The target is phosphoribosylpyrophosphate synthetase from Fulvivirga: MSKHDLHTVVEVLNTLKKEGFKDDFEFSNHSLKRVGQSKPYKVSEVEVVDEFRFEGETNPSDSSILYALKTEDGKKGTLIDSYGPQSNVELQNFIKEAS

The starting design is a 94-residue minibinder: GLERAIDAFLRLVEELGEPEIIARVREVVEEARRARTLAEVNDLIGRRAMNLVVIIAARAGGRGERELREARRELHREFLALGRRREEEARRRQ

Computed backbone of the complex, before any changes:
Amino acid sequence: MSKHDLHTVVEVLNTLKKEGFKDDFEFSNHSLKRVGQSKPYKVSEVEVVDEFRFEGETNPSDSSILYALKTEDGKKGTLIDSYGPQSNVELQNFIKEAS
Amino acid sequence: GLERAIDAFLRLVEELGEPEIIARVREVVEEARRARTLAEVNDLIGRRAMNLVVIIAARAGGRGERELREARRELHREFLALGRRREEEARRRQ
């Protein structure tokens, strides 16, 4: 089954973890980092290898985008952007440049 | 109220989450207590806490996802309500 046939962010995350995308990434305070780590990644160090969109059918606040990432230091993982009525422009620019 | 929503949310996070993620959620909630704008509340609770909720639910195999999402939504509503009350009170003191 293709990852794009899965219907929930949880299902896609679990499939990606089985494919080796085990690290959790977070975009906060203007930078991309692994959860629990302080080292920021430059956009040049990151490759976006896939993107999945999930719409909140009963509650728009549940809408999200999931990015599968690889980094130059050999990490593979995921970044979740739970977007609401306002986009995170800094994150969107980062993703576009790393795509 | 707000304190009950925080307690309910953190109880679920602690039941379902792993230590490094739990610690990160607690940091985000404490930062939200100090938020000065509604935009900061939306970023902290609506976005960053929600991202962590999804991670927790995925690591738990989907267990508790609905409850976590609902608790996060209630928490978000309570923080926004507090912020709106603070803005209204500030206008009245002029």
């Amino acid at each position: 089954m293709s990852k794009h046939d899965l219907h929930t962010v949880v299902e896609v995350l679990n499939t990606l973890k089985k494919e080796g995308f085990k690290d959790d990434f977070e975009f906060s305070n203007h930078s991309l980092k692994r959860v629990g780590q302080s080292k920021p990644y430059k956009v040049s160090e990151v490759e976006v290898v896939d993107e999945f969109r999930f719409e909140g059918e009963t509650n728009p606040s549940d809408s999200s985008i999931l990015y599968a990432l690889k980094t130059e230091d050999g990490k593979k993982g995921t970044l979740i952007d739970s977007y609401g009525p306002q986009s995170n422009v800094e994150l969107q620019n980062f993703i576009k440049e790393a795509s | 109220g707000l304190e009950r929503a925080i307690d309910a949310f953190l109880r679920l996070v602690e039941e379902l989450g792993e230590p490094e993620i739990i610690a990160r959620v607690r940091e985000v909630v404490e930062e939200a207590r100090r938020a000065r704008t509604l935009a900061e509340v939306n970023d902290l609770i609506g976005r960053r806490a929600m991202n962590l909720v999804v991670i927790i639910a995925a690591r738990a195999g989907g267990r508790g996802e609905r409850e976590l999402r609902e608790a996060r939504r209630e928490l978000h509503r309570e923080f926004l309500a507090l912020g709106r009350r603070r803005e209204e009170e500030a206008r009245r003191r002029q």

The site combines a hydrophobic patch (target V9, V10, L13 and I80) with acidic residues (target D24, E26, D62 and D81). Binder helix 3 lays V54 and A58 on the patch, while its N51 hydrogen-bonds to target I80 and S82. Arginines on helices 2, 3 and 4 form salt bridges with the acids.

All structures and outcomes are computed rather than measured, with each effect coming from a comparison of predicted interfaces. Every trial mutates the baseline, the best binder design so far.

Problem: How does G46Y/I55M, both in helix 3, compare with the starting design?

Solution: Predicted affinity is about the same, and the baseline stays. Binder G46 only grazes target S82, whereas Y46 rests against target S61, Y83 and G84. M55 keeps isoleucine's contact with target D24 and adds V35. The extra packing brings no net gain.

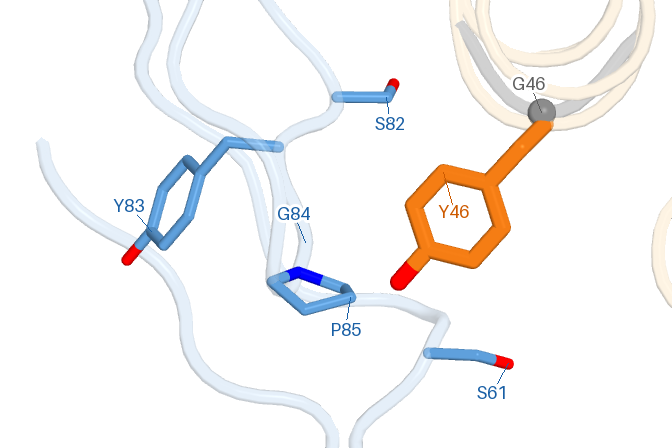
G46Y is shown near target S61, Y83 and G84, with the old side chain gray, the new one orange and target residues blue. Only one of the repeated predictions is pictured each time, with dashes for its possible hydrogen bonds; a bond that most other predictions lack is treated as absent in the text.

Problem: What does I55G/A57M, in helix 3, do?

Solution: The calculation disfavors it. Binder M57 packs more fully on target V10 than alanine does, but G55 gives up target D24, and binder R69 loses its salt bridge to target D62. Glycine may cost both packing and helix stability.

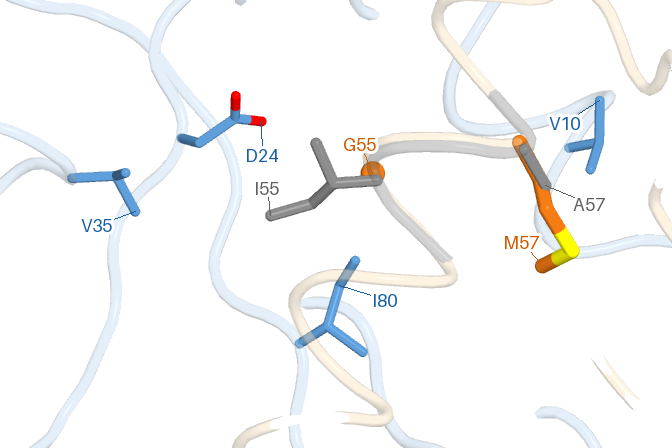
I55G/A57M is shown with target V10, D24, V35 and I80.

Problem: How does A58H/E65K, in helices 3 and 4, fare?

Solution: Predicted affinity is far lower. In the baseline, binder A58 nestles against target V10 and L13, and binder E65 skims target V9 and V10. The mutant cannot be placed reliably, so crowding by histidine is only a possible cause.

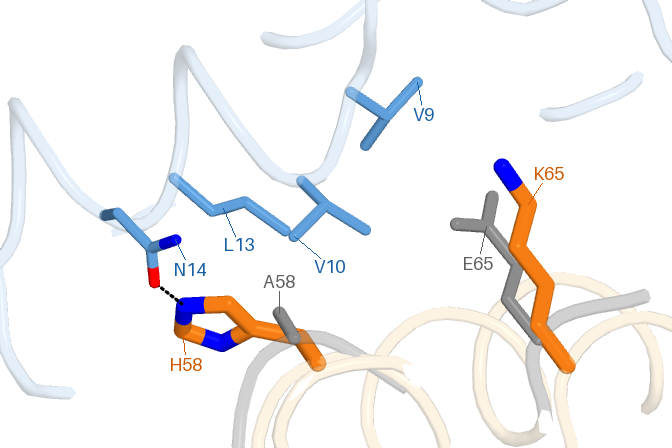
A58H/E65K is shown with target V9, V10, L13 and N14.

Problem: What follows from R47L/E65V, in helices 3 and 4?

Solution: The calculation has no real preference, so the baseline stands. Binder L47 trades arginine's salt bridge to target D81 and hydrogen bond to Q86 for packing on target D81, N88 and L91. Binder V65 settles on target V10. Hydrogen bonds elsewhere rearrange, and gains and losses plausibly cancel.

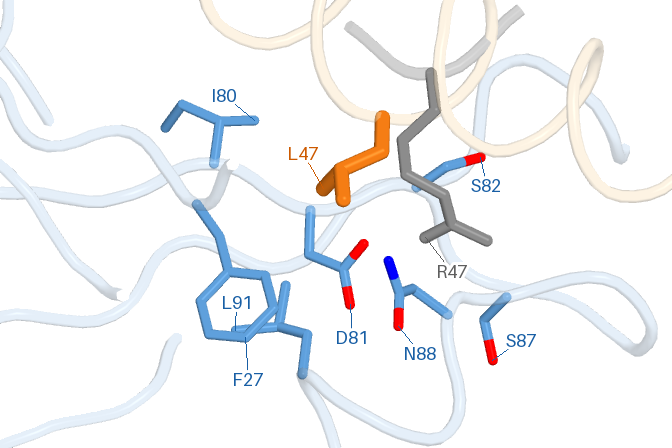
R47L is shown among target D81, N88 and L91.

Problem: What is the effect of M50Y/N51R, in the middle of helix 3?

Solution: It is strongly disfavored by the calculation. The mutations replace binder M50, which leans on target S82, and binder N51, which bonds to the target backbone. No dependable binding arrangement emerges, perhaps because the larger side chains cannot fit so near the target's strand.

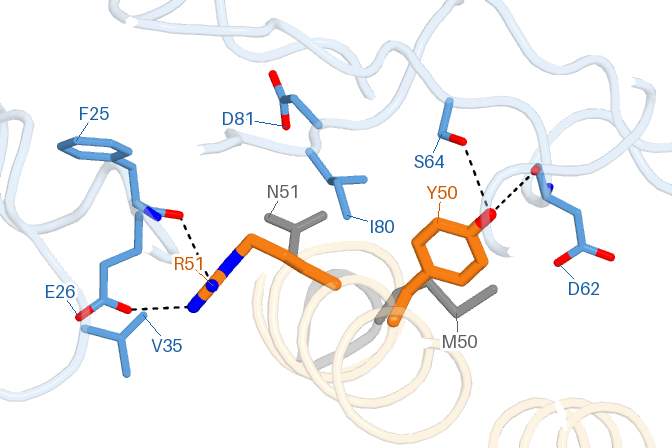
M50Y/N51R is shown with target E26, D62, S64 and I80.

Problem: How does R47E/R69N, in helices 3 and 4, change predicted affinity?

Solution: Predicted affinity is lower. Binder E47 puts a negative charge beside target D81, where arginine makes a salt bridge, and binder N69 loses the bridge to target D62. Both changes appear to suit this acidic surface poorly.

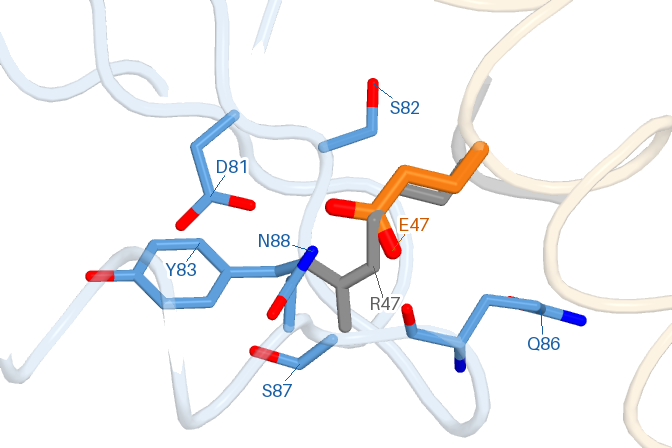
R47E is shown beside target D81, Q86 and N88.

Problem: What happens with N51Q/A58P, in helix 3?

Solution: The calculation heavily disfavors the pair, and the binder's placement becomes uncertain. Proline may distort the helix where A58 meets target V10 and L13, while glutamine may be too long to reproduce asparagine's bonds to target I80 and S82.

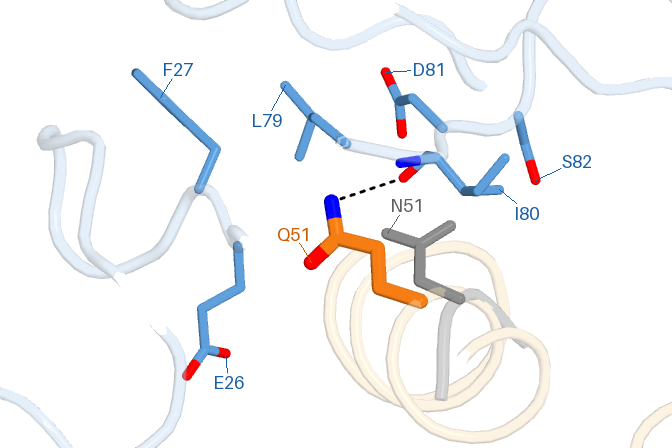
N51Q is shown with target I80, D81 and S82.

Problem: How does N42Y/N51A, in helix 3, fare?

Solution: Predicted affinity is higher, and this becomes the baseline. Binder Y42 reaches target Q86, whereas N42 has no lasting contact. Binder A51 sheds asparagine's hydrogen bonds but still sits against target I80, so those bonds seem dispensable here. The gain could come from the aromatic contact, the smaller side chain or both.

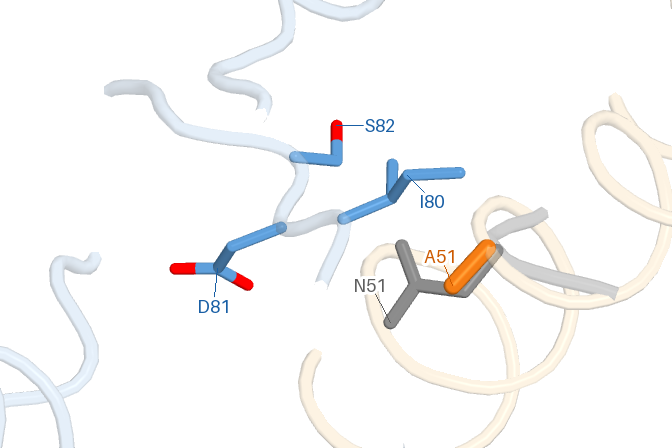
N51A is shown facing target I80, D81 and S82.

Problem: What does R48F/R69Q, in helices 3 and 4, do to this baseline?

Solution: It is disfavored by the calculation. Binder R48 lies against target S28, which F48 hardly reaches, and Q69 loses arginine's now faint contact with target V9 and D62. Removing positive charge may also weaken attraction to the acidic site.

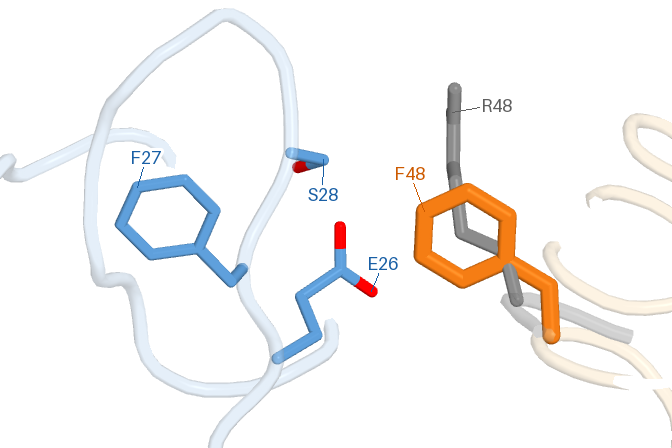
R48F is shown with target E26, F27 and S28.

Problem: What results from Y42K/D43N, early in helix 3?

Solution: The pair lowers predicted affinity. Binder K42 loses tyrosine's packing on target Q86, and N43 loses a glancing contact with target N88. This is consistent with a useful Y42, though the trial does not isolate it.

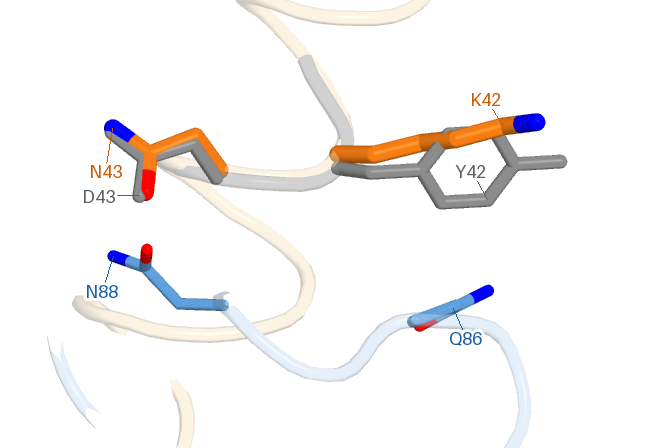
Y42K/D43N is shown near target Q86 and N88.

Problem: How does L52Y/A58L, in helix 3, compare with the baseline?

Solution: Predicted affinity is much lower. Binder Y52 gains a hydrogen bond to target E26, where leucine has no stable contact. Binder L58 meets target L13 and N14 instead of V10 and L13, and binder R24, R48 and M50 lose packing. Bulk at position 58 may push the helix out of place.

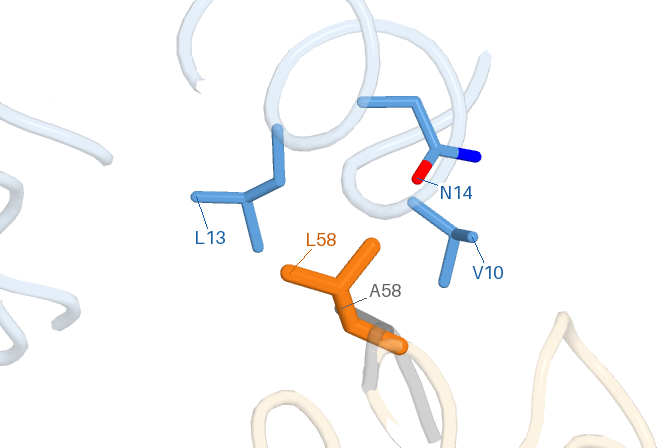
A58L is shown against target V10, L13 and N14.

Problem: What is the effect of R47H/L52A, in helix 3?

Solution: The calculation strongly disfavors it. Binder H47 retains arginine's contacts with target Q86 and N88 and adds hydrogen bonds to target D81 and S82. Neither residue at binder position 52 engages the target consistently. The contacts do not explain this result.

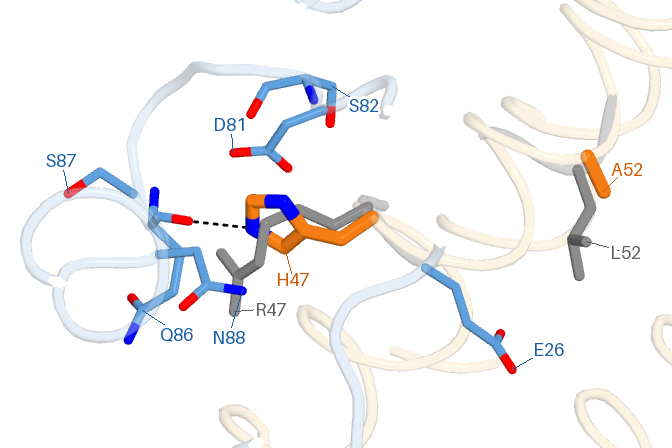
R47H/L52A is shown with target E26, D81, S82, Q86 and N88.

Problem: What happens with I21V/A51M, in helices 2 and 3?

Solution: Predicted affinity ends up far lower. The shorter binder V21 nearly loses target V35. Binder M51 keeps target I80 and extends to E26, on which binder R24 stops packing. Methionine may intrude on space that alanine leaves free.

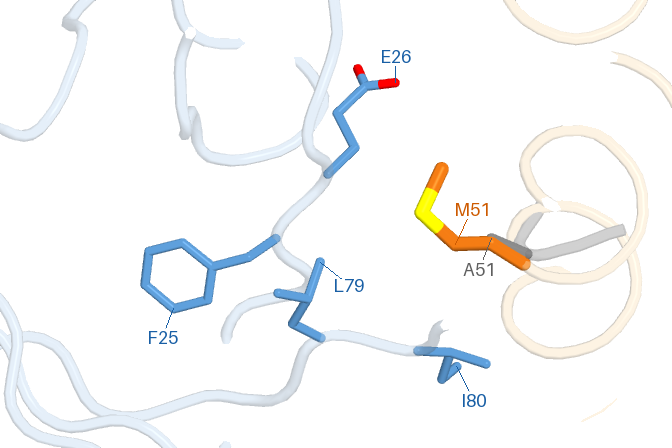
A51M is shown with target F25, E26, L79 and I80.

Problem: How does R24H/A51I, in helices 2 and 3, fare?

Solution: It is disfavored by a wide margin in the calculation. Binder H24 hydrogen-bonds to target E26 but lacks arginine's salt bridge there and its bond to target S28. Binder I51 contacts target I80, as alanine does. Lost charge, added bulk or both could be responsible.

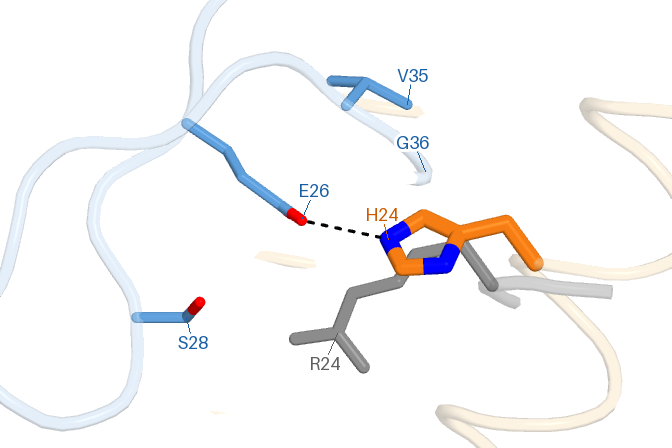
R24H is shown near target E26, S28 and V35.

Problem: What does A51Q/R72K, in helices 3 and 4, do?

Solution: It makes predicted affinity much lower. Binder K72 turns a marginal contact with target D62 into a salt bridge, and Q51 still meets target I80, but binder M50 comes away from target S82. A larger residue at position 51 is again a likely culprit.

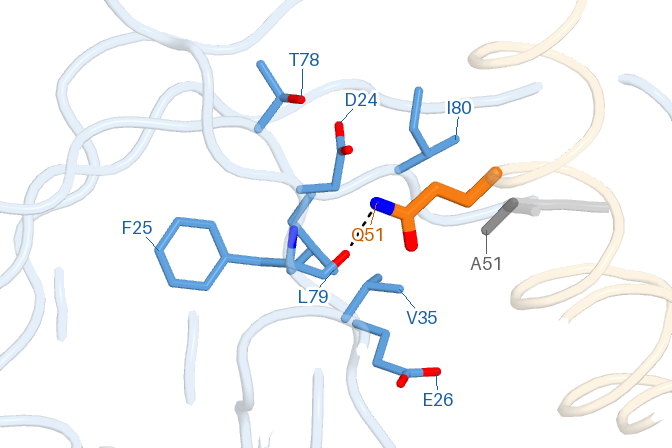
A51Q is shown among target D24, E26 and I80.

Problem: What follows from R47N/A58L, in helix 3?

Solution: The calculation disfavors this heavily and yields no trustworthy complex. Asparagine may be too short to replace binder R47 at target Q86 and N88. Both trials containing A58L fare badly, suggesting little room beside target V10 and L13.

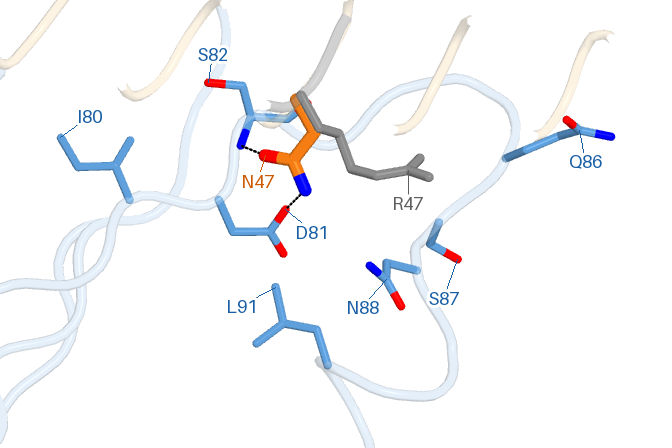
R47N is shown with target D81, Q86 and N88.

Problem: How does G46Y/I55A, in helix 3, compare with the baseline?

Solution: Its predicted affinity is lower. Binder Y46 again covers target S61, Y83 and G84, now also bonding to the Y83 backbone, while A55 keeps only a trace of isoleucine's contact with target D24. Since G46Y/I55M is neutral on the starting design, shrinking position 55 is the likelier cost.

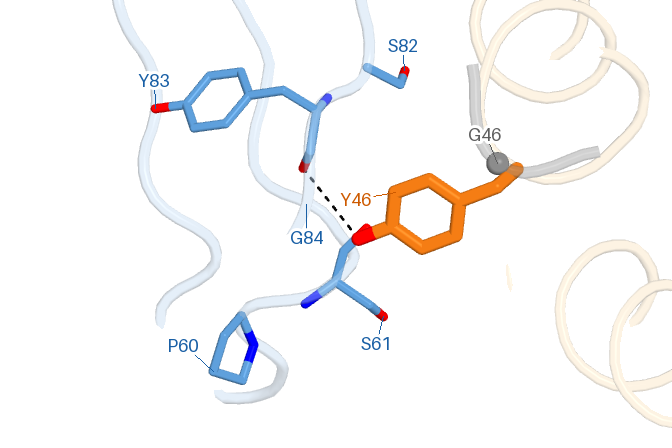
G46Y is shown beside target S61, S82, Y83 and G84.

Problem: What results from E20K/I21F, in helix 2?

Solution: The calculation favors it, and both mutations join the baseline. Binder F21 spans target D24 and V35, whereas isoleucine reaches only V35. Binder K20 brushes target V35, while E20 has no persistent contact. Broader packing and a more positive charge near an acidic surface may both help.

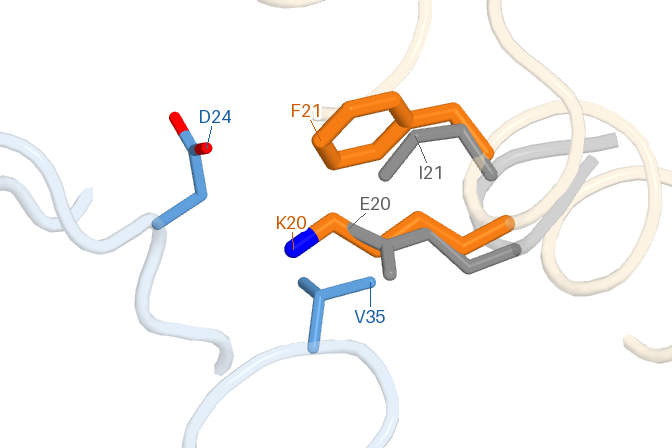
E20K/I21F is shown with target D24 and V35.

Problem: What is the effect of D7E/M50H, in helices 1 and 3?

Solution: Predicted affinity is higher, and the pair is carried forward. Binder H50 preserves methionine's packing on target D62 and S82 and adds a hydrogen bond to target S64. Binder R69 and R72 gain bonds to the target backbone at D62 and S61, respectively. Binder position 7 makes no regular contact either way, so histidine is the more probable contributor.

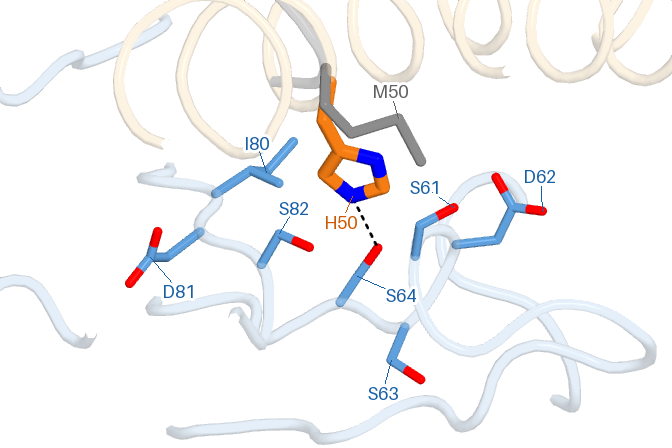
M50H is shown among target D62, S64 and S82.

The best design carries D7E/E20K/I21F/N42Y/M50H/N51A and has a confidently modelled interface, with far higher predicted affinity than the start: GLERAIEAFLRLVEELGEPKFIARVREVVEEARRARTLAEVYDLIGRRAHALVVIIAARAGGRGERELREARRELHREFLALGRRREEEARRRQ

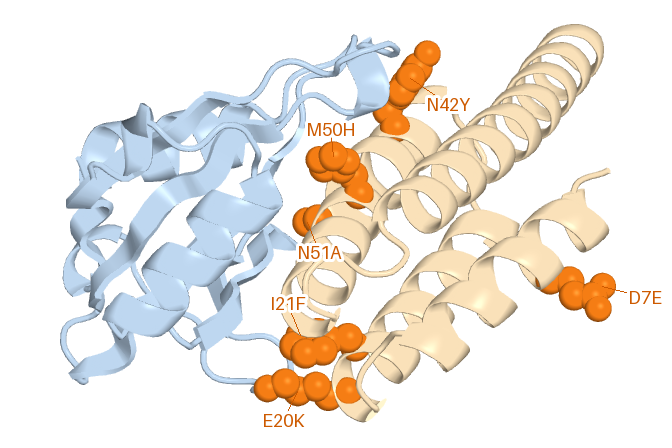
The final complex is shown with the target pale blue, the binder pale orange and side chains that differ from the start as orange spheres.

The predictions favor a binder whose helix 3 lies close to the target, with alanine at position 51 against target I80, alanine at 58 against target V10 and L13, and V54 between them. Binder position 55 appears to need a sizeable hydrophobic side chain, such as isoleucine or methionine. Around this core, the favored design uses rings: F21 on target D24 and V35, Y42 on the target loop at P85, and H50 bonding to target S64.

Positive charge completes the modelled interface, with binder R24 paired to target E26, R59 to target D24, and R69, R72 and R73 to target D62. Binder R47 holds target Q86 and N88, although leucine is tolerated there in one pairing.

The calculation disfavors designs that enlarge binder positions 51 or 58, put proline in helix 3, shrink position 55 or place an acid beside target D81, and most that remove interface arginines. Because the mutations come in pairs, these preferences for single positions remain inferences.